# A minibinder along the strand edges of an Eleusine coracana protein

A tryptophan closed the target chain, and in the starting model it lay against the helix of a 65-residue minibinder. The target was an endonuclease/exonuclease/phosphatase domain-containing protein from Eleusine coracana subsp. coracana, possibly just one domain of it. All structures and outcomes here came from computation, with none measured at the bench.

Target sequence: MQENFNIRLVCIYGDPYHVRTNDIWADVLDFVLLDDSPLFCMGDLNELLDGTEKLSCHAPNFNRISSFRNIIHNCGLIDLGYNGPAYTWTNRRFSSNPTFQRLDRCLANATWCNNFPNTNIYHLPIIYGDHAPILAIPLSNCVKRKRNFKFENW

Starting binder: MDESELVPFSVAELNPKAVEAVLKYAKENFPGDEVIIFAREPSKLIIITYLRYNPEKLVIISLRR

Backbone model:
């Protein structure tokens, strides 16, 4: 039986210049610690959690990846993964040294994951601009509700 | 600016074609679901919102300009 829940939603825009990252996530941590209700974060975090999340002729910055993993761990947040295309961002240099990265993602605290264990995240196509729309469905039943992405007229 | 501010989930600051495509997609694939669209607030790095919702009826979408 499904019922209404009090949840916390956090939309984050990470620092694209990587200067204010610690300040941003300190604010997020302060918010996380206010209570233990379900918490769901999403947005353009401008950070990677793994080297495989970058496809480029330039190597990932592994020190920054390691630092961000520690930040997420200290906030008690879990990456919810995704379905669909592996990357959410491109520099759109398709003819010369294209770069693709998973910069947009969804994170949740343990309370969210315990209450909504079947949350599905979808990366939609990059049609308008250089980032993919991100879709989150907190209580998806993949067997019961088939979700087909239609990319016509994007 | 450090705490949650209920942004009206306005689509006015987003690319109109992207919004139309996402709403069409949501209507076709999740009929009857409540759709929340997150958008980057130009003057804020963090937007926090408290909601009461039915999880069987909720779809959340993040868009960039």
């Amino acid at each position: 039986m499904q019922e209404n829940f009090n949840i916390r939603l956090v939309c984050i825009y990470g620092d694209p210049y990587h200067v204010r990252t610690n300040d941003i996530w300190a604010d997020v941590l302060d918010f996380v610690l206010l209570d233990d209700s379900p918490l769901f974060c999403m947005g353009d975090l401008n950070e990677l959690l793994d080297g495989t999340e970058k496809l480029s002729c330039h190597a990932p910055n592994f020190n920054r990846i390691s630092s961000f993993r520690n930040i997420i761990h200290n906030c008690g947040l879990i990456d919810l993964g995704y379905n669909g295309p592996a990357y959410t961002w491109t520099n759109r240099r398709f003819s010369s040294n294209p770069t693709f990265q998973r910069l947009d993602r969804c994170l949740a605290n343990a309370t969210w994951c315990n209450n909504f264990p079947n949350t599905n995240i979808y990366h939609l196509p990059i049609i308008y601009g250089d980032h993919a729309p991100i879709l989150a469905i907190p209580l998806s039943n993949c067997v019961k509700r088939k979700r087909n992405f239609k990319f016509e007229n994007w | 600016m450090d705490e949650s501010e209920l942004v009206p989930f306005s689509v006015a600051e987003l690319n109109p074609k992207a919004v139309e495509a996402v709403l069409k997609y949501a209507k076709e694939n999740f009929p009857g679901d409540e759709v929340i669209i997150f958008a980057r607030e130009p003057s804020k790095l963090i937007i926090i919102t408290y909601l009461r919702y039915n999880p069987e009826k909720l779809v959340i979408i993040s868009l960039r300009r």

The binder's third strand initially paired with target F5 and I7, its fourth strand paired with I134 and A136, and its helix met Y128, P133 and the terminal W154. Each variant was built on and compared with the template, meaning the best design up to that point.

## The rim near Q2 and the L135 patch

The swap E56->K left the modelled interface essentially unchanged. Binder E56, in a loop, had rested against target Q2, whereas the lysine only grazed L139. Reversing the charge made so little difference that this rim position probably contributed little. The starting design remained the template.

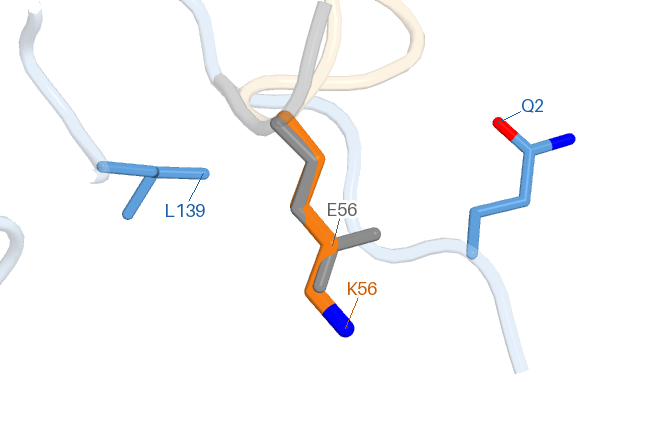
E56->K near target Q2 and L139, with the old side chain in gray, the new one in orange and target residues in blue. The close-ups each come from a single predicted structure, whose polar contacts are dashed; the discussion ignores those that don't recur across predictions.

With F30->L, I46->Q, I60->V and R64->L together, the modelled interface deteriorated, and the binder could not be placed reliably. Binder F30 had covered target L135, I137 and R147, while I46 had brushed V10 and C11. I60 had sat on target L9, F40 and M42, and R64 had formed a salt bridge with D44. Both hydrophobic bulk and a charge pair were removed, so this variant alone could not assign the blame.

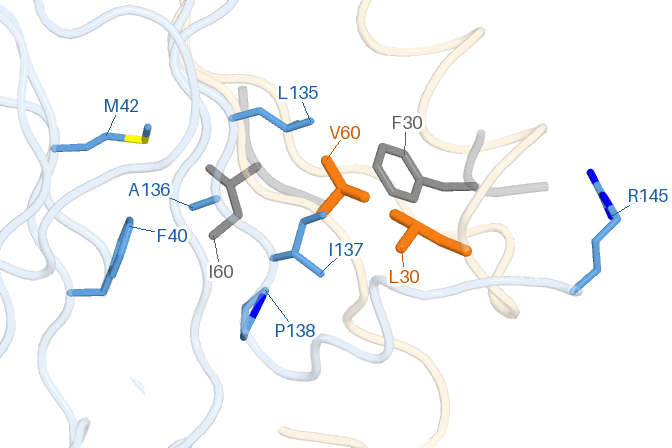
I60->V and F30->L, with target F40, M42, L135, A136 and I137.

F30->V on its own also made the modelled interface deteriorate, again without a trustworthy pose. Valine is short and branches close to the backbone, so it probably could not reach from the binder's loop across target L135 and I137 as the ring had.

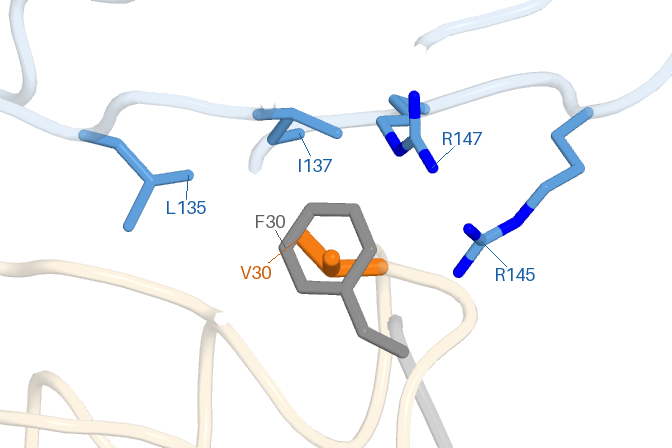
F30->V overlaid on the template's pose, beside target L135, I137, R145 and R147.

Deterioration of the modelled interface followed F30->L too, and the binder's position stayed uncertain. Leucine is longer than valine and thoroughly hydrophobic, which suggested that the patch needed the size or flat face of phenylalanine. This swap could by itself have accounted for the earlier four-swap result. The template kept F30.

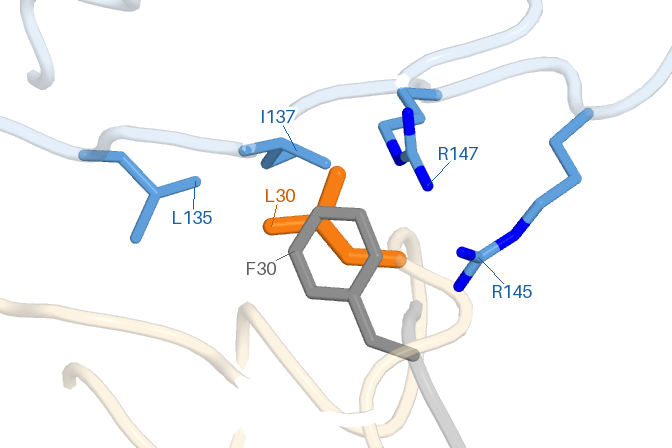
F30->L overlaid on the template's pose, with target L135, I137, R145 and R147.

## The L9, F40 and M42 surface

Combining P8->I, A12->G, L45->P and E56->D improved the modelled interface greatly, and this variant became the template. The binder settled into a different pose. P8, in its first strand, had made no lasting target contact, but I8 lay on target L9, F40 and M42 and formed a backbone hydrogen bond with A136, the very role I60 had held. Isoleucine suits a strand and supplies the backbone NH that proline lacks, which plausibly let the first strand take over. Its neighbours joined in, binder F9 on target L124 and L135, and binder S10 on M42.

Binder L45 had only skimmed the stretch around target Y13 and I24, whereas P45 hydrogen-bonded to the Y13 backbone and leaned on I24. G12 came lightly against target D44, D104 and H131, where alanine had made no stable contact, and D56 merely grazed Q2. Some contacts were given up, including binder L58 on target P138. No swap was tested alone, so the gain belonged to the set.

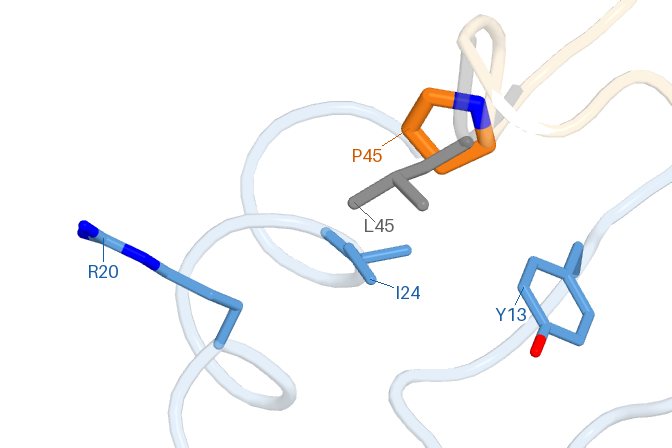
L45->P beside target Y13, R20 and I24.

After L6->K, the modelled interface deteriorated sharply. Binder L6, in the first strand, had rested on target P138, but the lysine found no partner. The pose moved and binder I8 came off L9, F40 and M42. The leucine may have held down the end of the strand, a job ill suited to a charged side chain that prefers water.

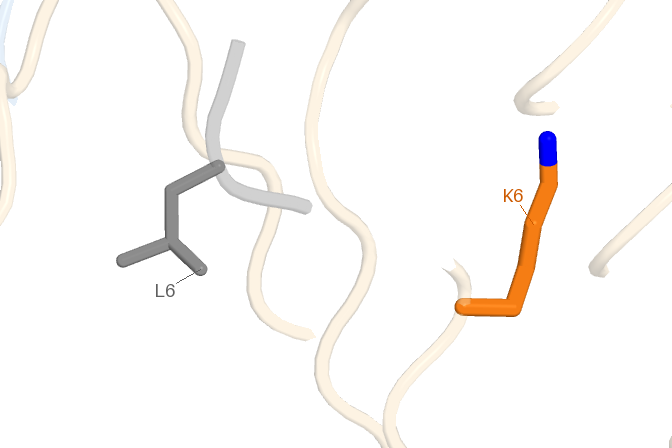
L6->K with the old binder overlaid on the new pose, and no target residue near enough to draw.

## The Y13, D44 and Y128 loops

R40->K improved the modelled interface and was carried into the template. The binder's loop arginine had lain against target Y13 and hydrogen-bonded to it. Lysine gave up that bond but stayed on the tyrosine and added a salt bridge to target D44, while binder P42 also reached Y13. Since the charge was unchanged, the benefit probably came from geometry, with the slimmer side chain placing its amine better beside the carboxylate.

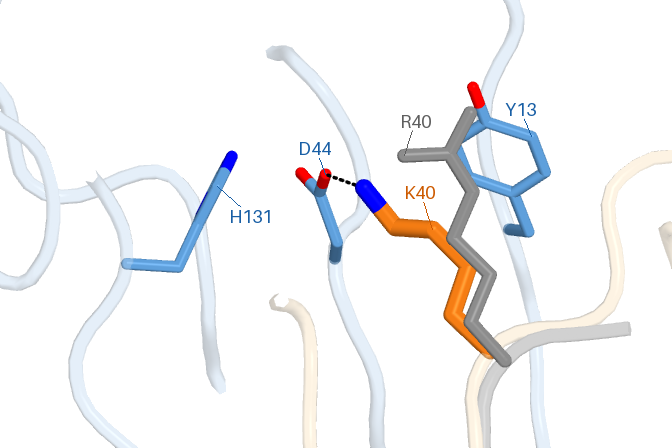
R40->K among target Y13, D44 and H131.

A variant carrying E13->R, A21->G, E41->A and I47->L showed a large deterioration of the modelled interface. Binder E13 had lain along target Y128 and G129 and hydrogen-bonded to the backbone of D130 and H131. A carboxylate can accept bonds from backbone NH groups, which an arginine side chain cannot, and R13 only brushed Y13, D44 and H131. In the binder's helix, G21 lost alanine's contact with Y128. A41 lost a faint touch on target Y13, while L47 kept the backbone bond to C11. The salt bridge from binder K40 also broke. Position 13 was a likely contributor, though it was not isolated.

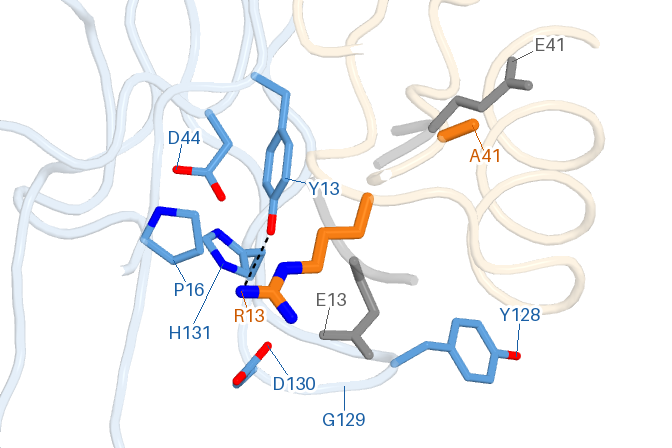
E13->R and E41->A, with target Y13, D44 and the loop from Y128 to H131.

The modelled interface deteriorated heavily with F9->M, E13->M, F38->I and Y53->D, and the pose shifted. Binder M9 kept target L135 but lost L124, and M13 no longer held the Y128 loop. In the second strand, I38 exchanged target L9 and M42 for Y13, keeping only C11 from before. Binder Y53 had paired with the backbone of target F5 and covered F5, F116 and L139, all of which aspartate abandoned. Stripping three aromatic rings from hydrophobic surfaces probably mattered, but their effects could not be separated from that of E13->M.

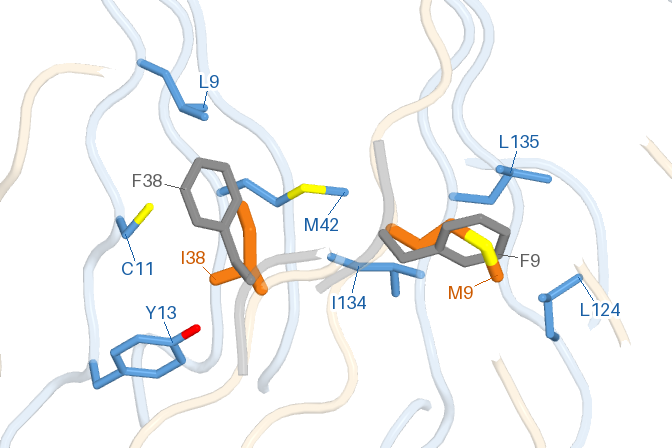
F38->I and F9->M, with target L9, C11, M42, L124 and L135.

## The two ends of the target chain

N54->D made no appreciable difference to the modelled interface, and the template kept its asparagine. Both residues, at the end of the binder's third strand, lay against target N4. They are nearly the same shape, and this edge apparently tolerated the added charge.

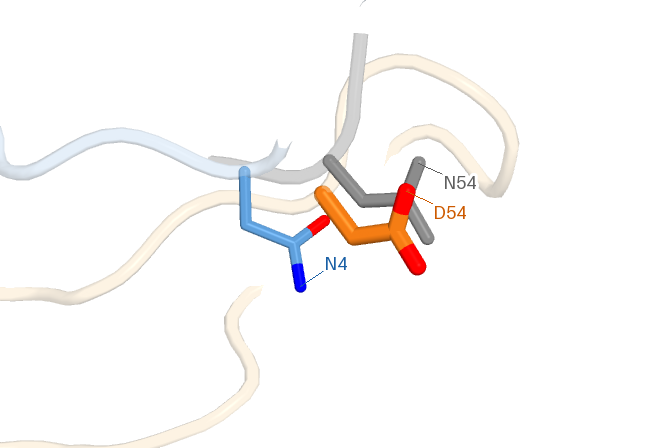
N54->D next to target N4.

Together, L6->K, E13->V, Y25->F and K40->M caused the modelled interface to deteriorate severely. Binder Y25 had touched target W154, and in the shifted pose F25 spread over L124, L135, F149 and F151 as well. However, K6 lost leucine's by now light touch near target P138, and V13 left the Y128 loop. M40 lay on target C11, Y13 and G43 but had no charge to offer D44. Binder E28 also came close to the like-charged target E152. L6->K had already been damaging alone, so the merit of F25 remained unknown.

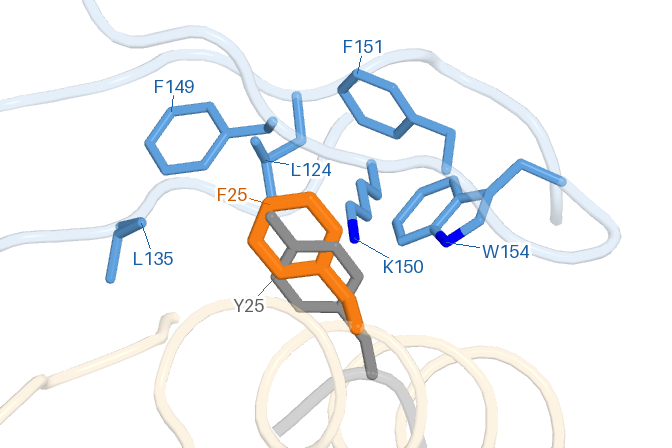
Y25->F among target L124, L135, F149, F151 and W154.

## The strand pairing at L9 and the P133 flank

T49->V brought a steep deterioration of the modelled interface, leaving no dependable pose. Binder T49, in the third strand, had formed a backbone hydrogen bond with target L9. Valine has almost the same shape and could in principle make that bond, so the contacts did not explain the result. The hydroxyl may have mattered within the binder itself.

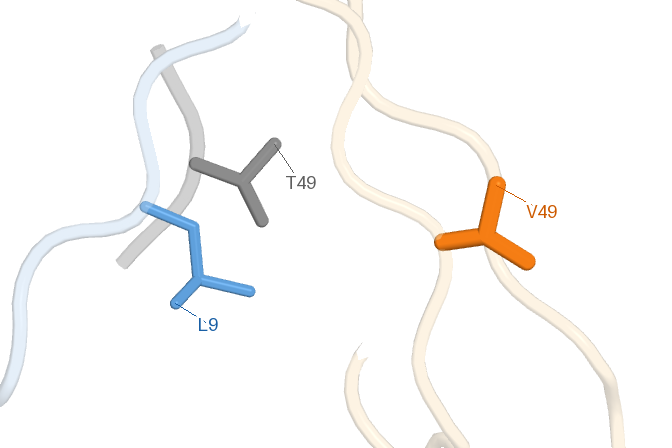
T49->V overlaid on the template's pose, beside target L9.

When A18->L was made in the binder's helix, the modelled interface deteriorated. Alanine had just reached target Y128, and leucine pressed on both Y128 and P133. Yet binder E13 slipped off Y128, although it gained packing on H131, and binder K40 lost its packing against D44. The extra bulk seemed to disturb neighbouring contacts worth more than those it added.

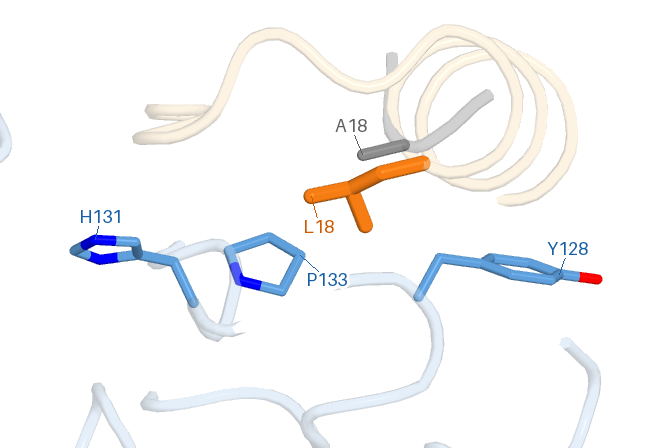
A18->L beside target Y128, H131 and P133.

The set I8->Y, F30->E, K40->T and T49->E made the modelled interface deteriorate drastically, with no credible placement of the binder. Tyrosine may have been too large for the I8 site on target L9, F40 and M42. Glutamate put a charge where binder F30 had covered L135, I137 and F149, threonine could not form the salt bridge to D44, and binder position 49, opposite L9, lost its threonine again. Any of these could have contributed.

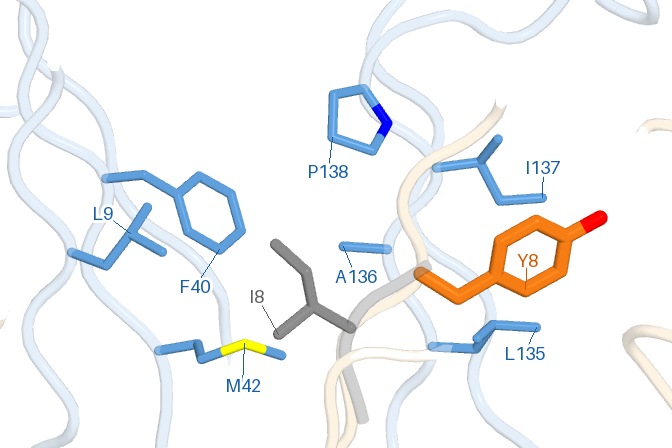
I8->Y with target L9, F40, M42 and A136.

## The F5 and F31 side of the sheet

With L6->A, E13->Q, A21->P and Y53->S, the modelled interface deteriorated markedly and the binder moved. Neither A6 nor Q13 held on to the target. Proline, which tends to disrupt helices, traded binder A21's contact with Y128 for a faint one with W154. Binder S53 kept the backbone bond to target F5 but lost the ring's packing on F5, F116 and L139. Binder I8 also lost L9, M42 and its bond to A136. Glutamine's lack of contact hinted that position 13 needed the charge, though the other swaps clouded that reading.

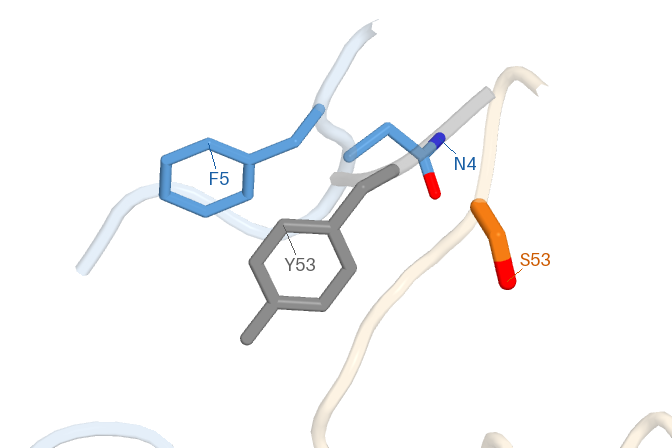
Y53->S with the old binder overlaid on the new pose, near target N4 and F5.

The modelled interface held about level with I48->V, which was not adopted. Valine in the binder's third strand covered target V10 and F31 just as isoleucine had, although binder E13 lost its bond to the H131 backbone. A smaller branched hydrophobe was apparently enough here.

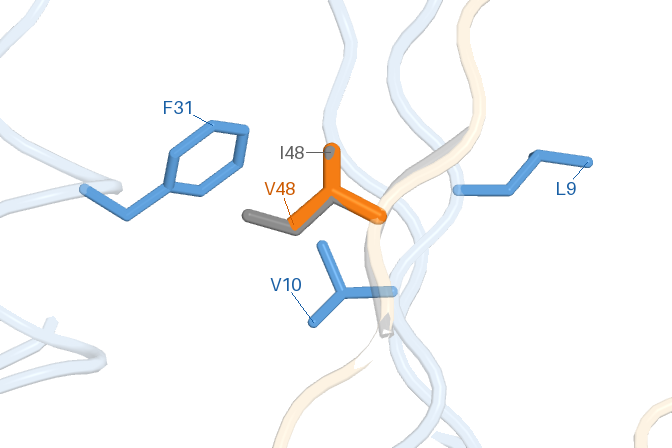
I48->V against target L9, V10 and F31.

Y50->D was enough to make the modelled interface deteriorate strongly. Binder Y50 had lain on target R8 and F31, but aspartate made no lasting contact, even with the arginine. The pose shifted, and binder E13, F38 and K40 each lost packing. The site probably valued a broad ring against those side chains more than an opposite charge.

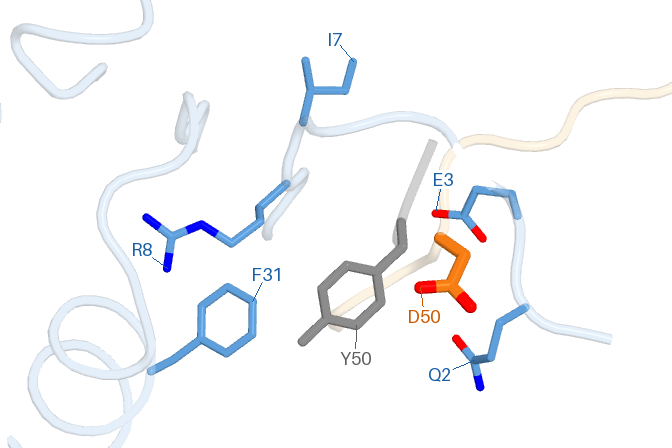
Y50->D near target I7, R8 and F31.

A large deterioration of the modelled interface accompanied V22->T, F38->L, P42->L and I48->T. Binder T22 kept only a weak touch on target P133, L38 held C11 and M42 but lost L9, and L42 left Y13. T48 lost target V10 and F31, and because the similarly sized valine had kept them, polarity was a plausible cause. The pose also shifted, breaking binder P45's bond to Y13, so no single swap could be blamed.

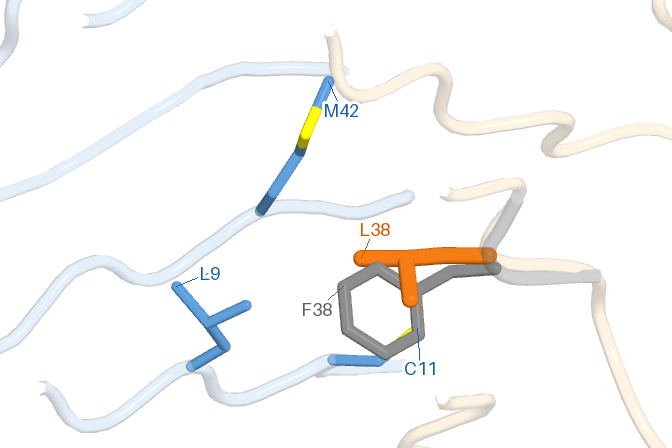
F38->L with target L9, C11 and M42.

## What the target favored

The best design was the template reached with R40->K, which also carried P8->I, A12->G, L45->P and E56->D. Its modelled interface was confidently predicted and greatly improved over the start.

Final binder: MDESELVIFSVGELNPKAVEAVLKYAKENFPGDEVIIFAKEPSKPIIITYLRYNPDKLVIISLRR

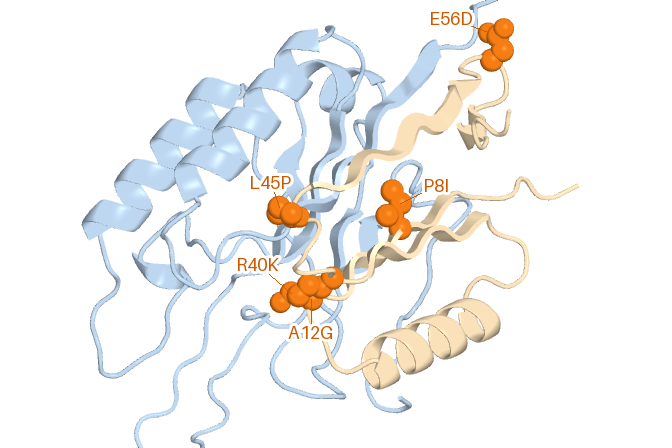
The whole final complex, with the target in pale blue, the binder in pale orange and side chains that differ from the start as orange spheres.

The predictions favored a binder that paired with two target strands: binder positions 47, 49, 51 and 53 along C11, L9, I7 and F5, and positions 8 and 10 along A136 and I134. Single swaps supported leucine at binder position 6 near P138, phenylalanine at 30 over L135 and I137, lysine at 40 between Y13 and D44, threonine at 49, and tyrosine at 50 on R8 and F31. Position 48 accepted isoleucine or valine, and the rim positions 54 and 56 each tolerated a change of charge.

Grouped swaps pointed less firmly to isoleucine at binder position 8 on target L9, F40 and M42, proline at 45, aromatic rings at 9, 38 and 53, and glutamate at 13 against the D130 and H131 backbone. The models argued against shrinking the ring at 30, putting lysine at 6 or aspartate at 50, substituting valine at 49, and crowding the target's Y128 loop with a bulky side chain at 18.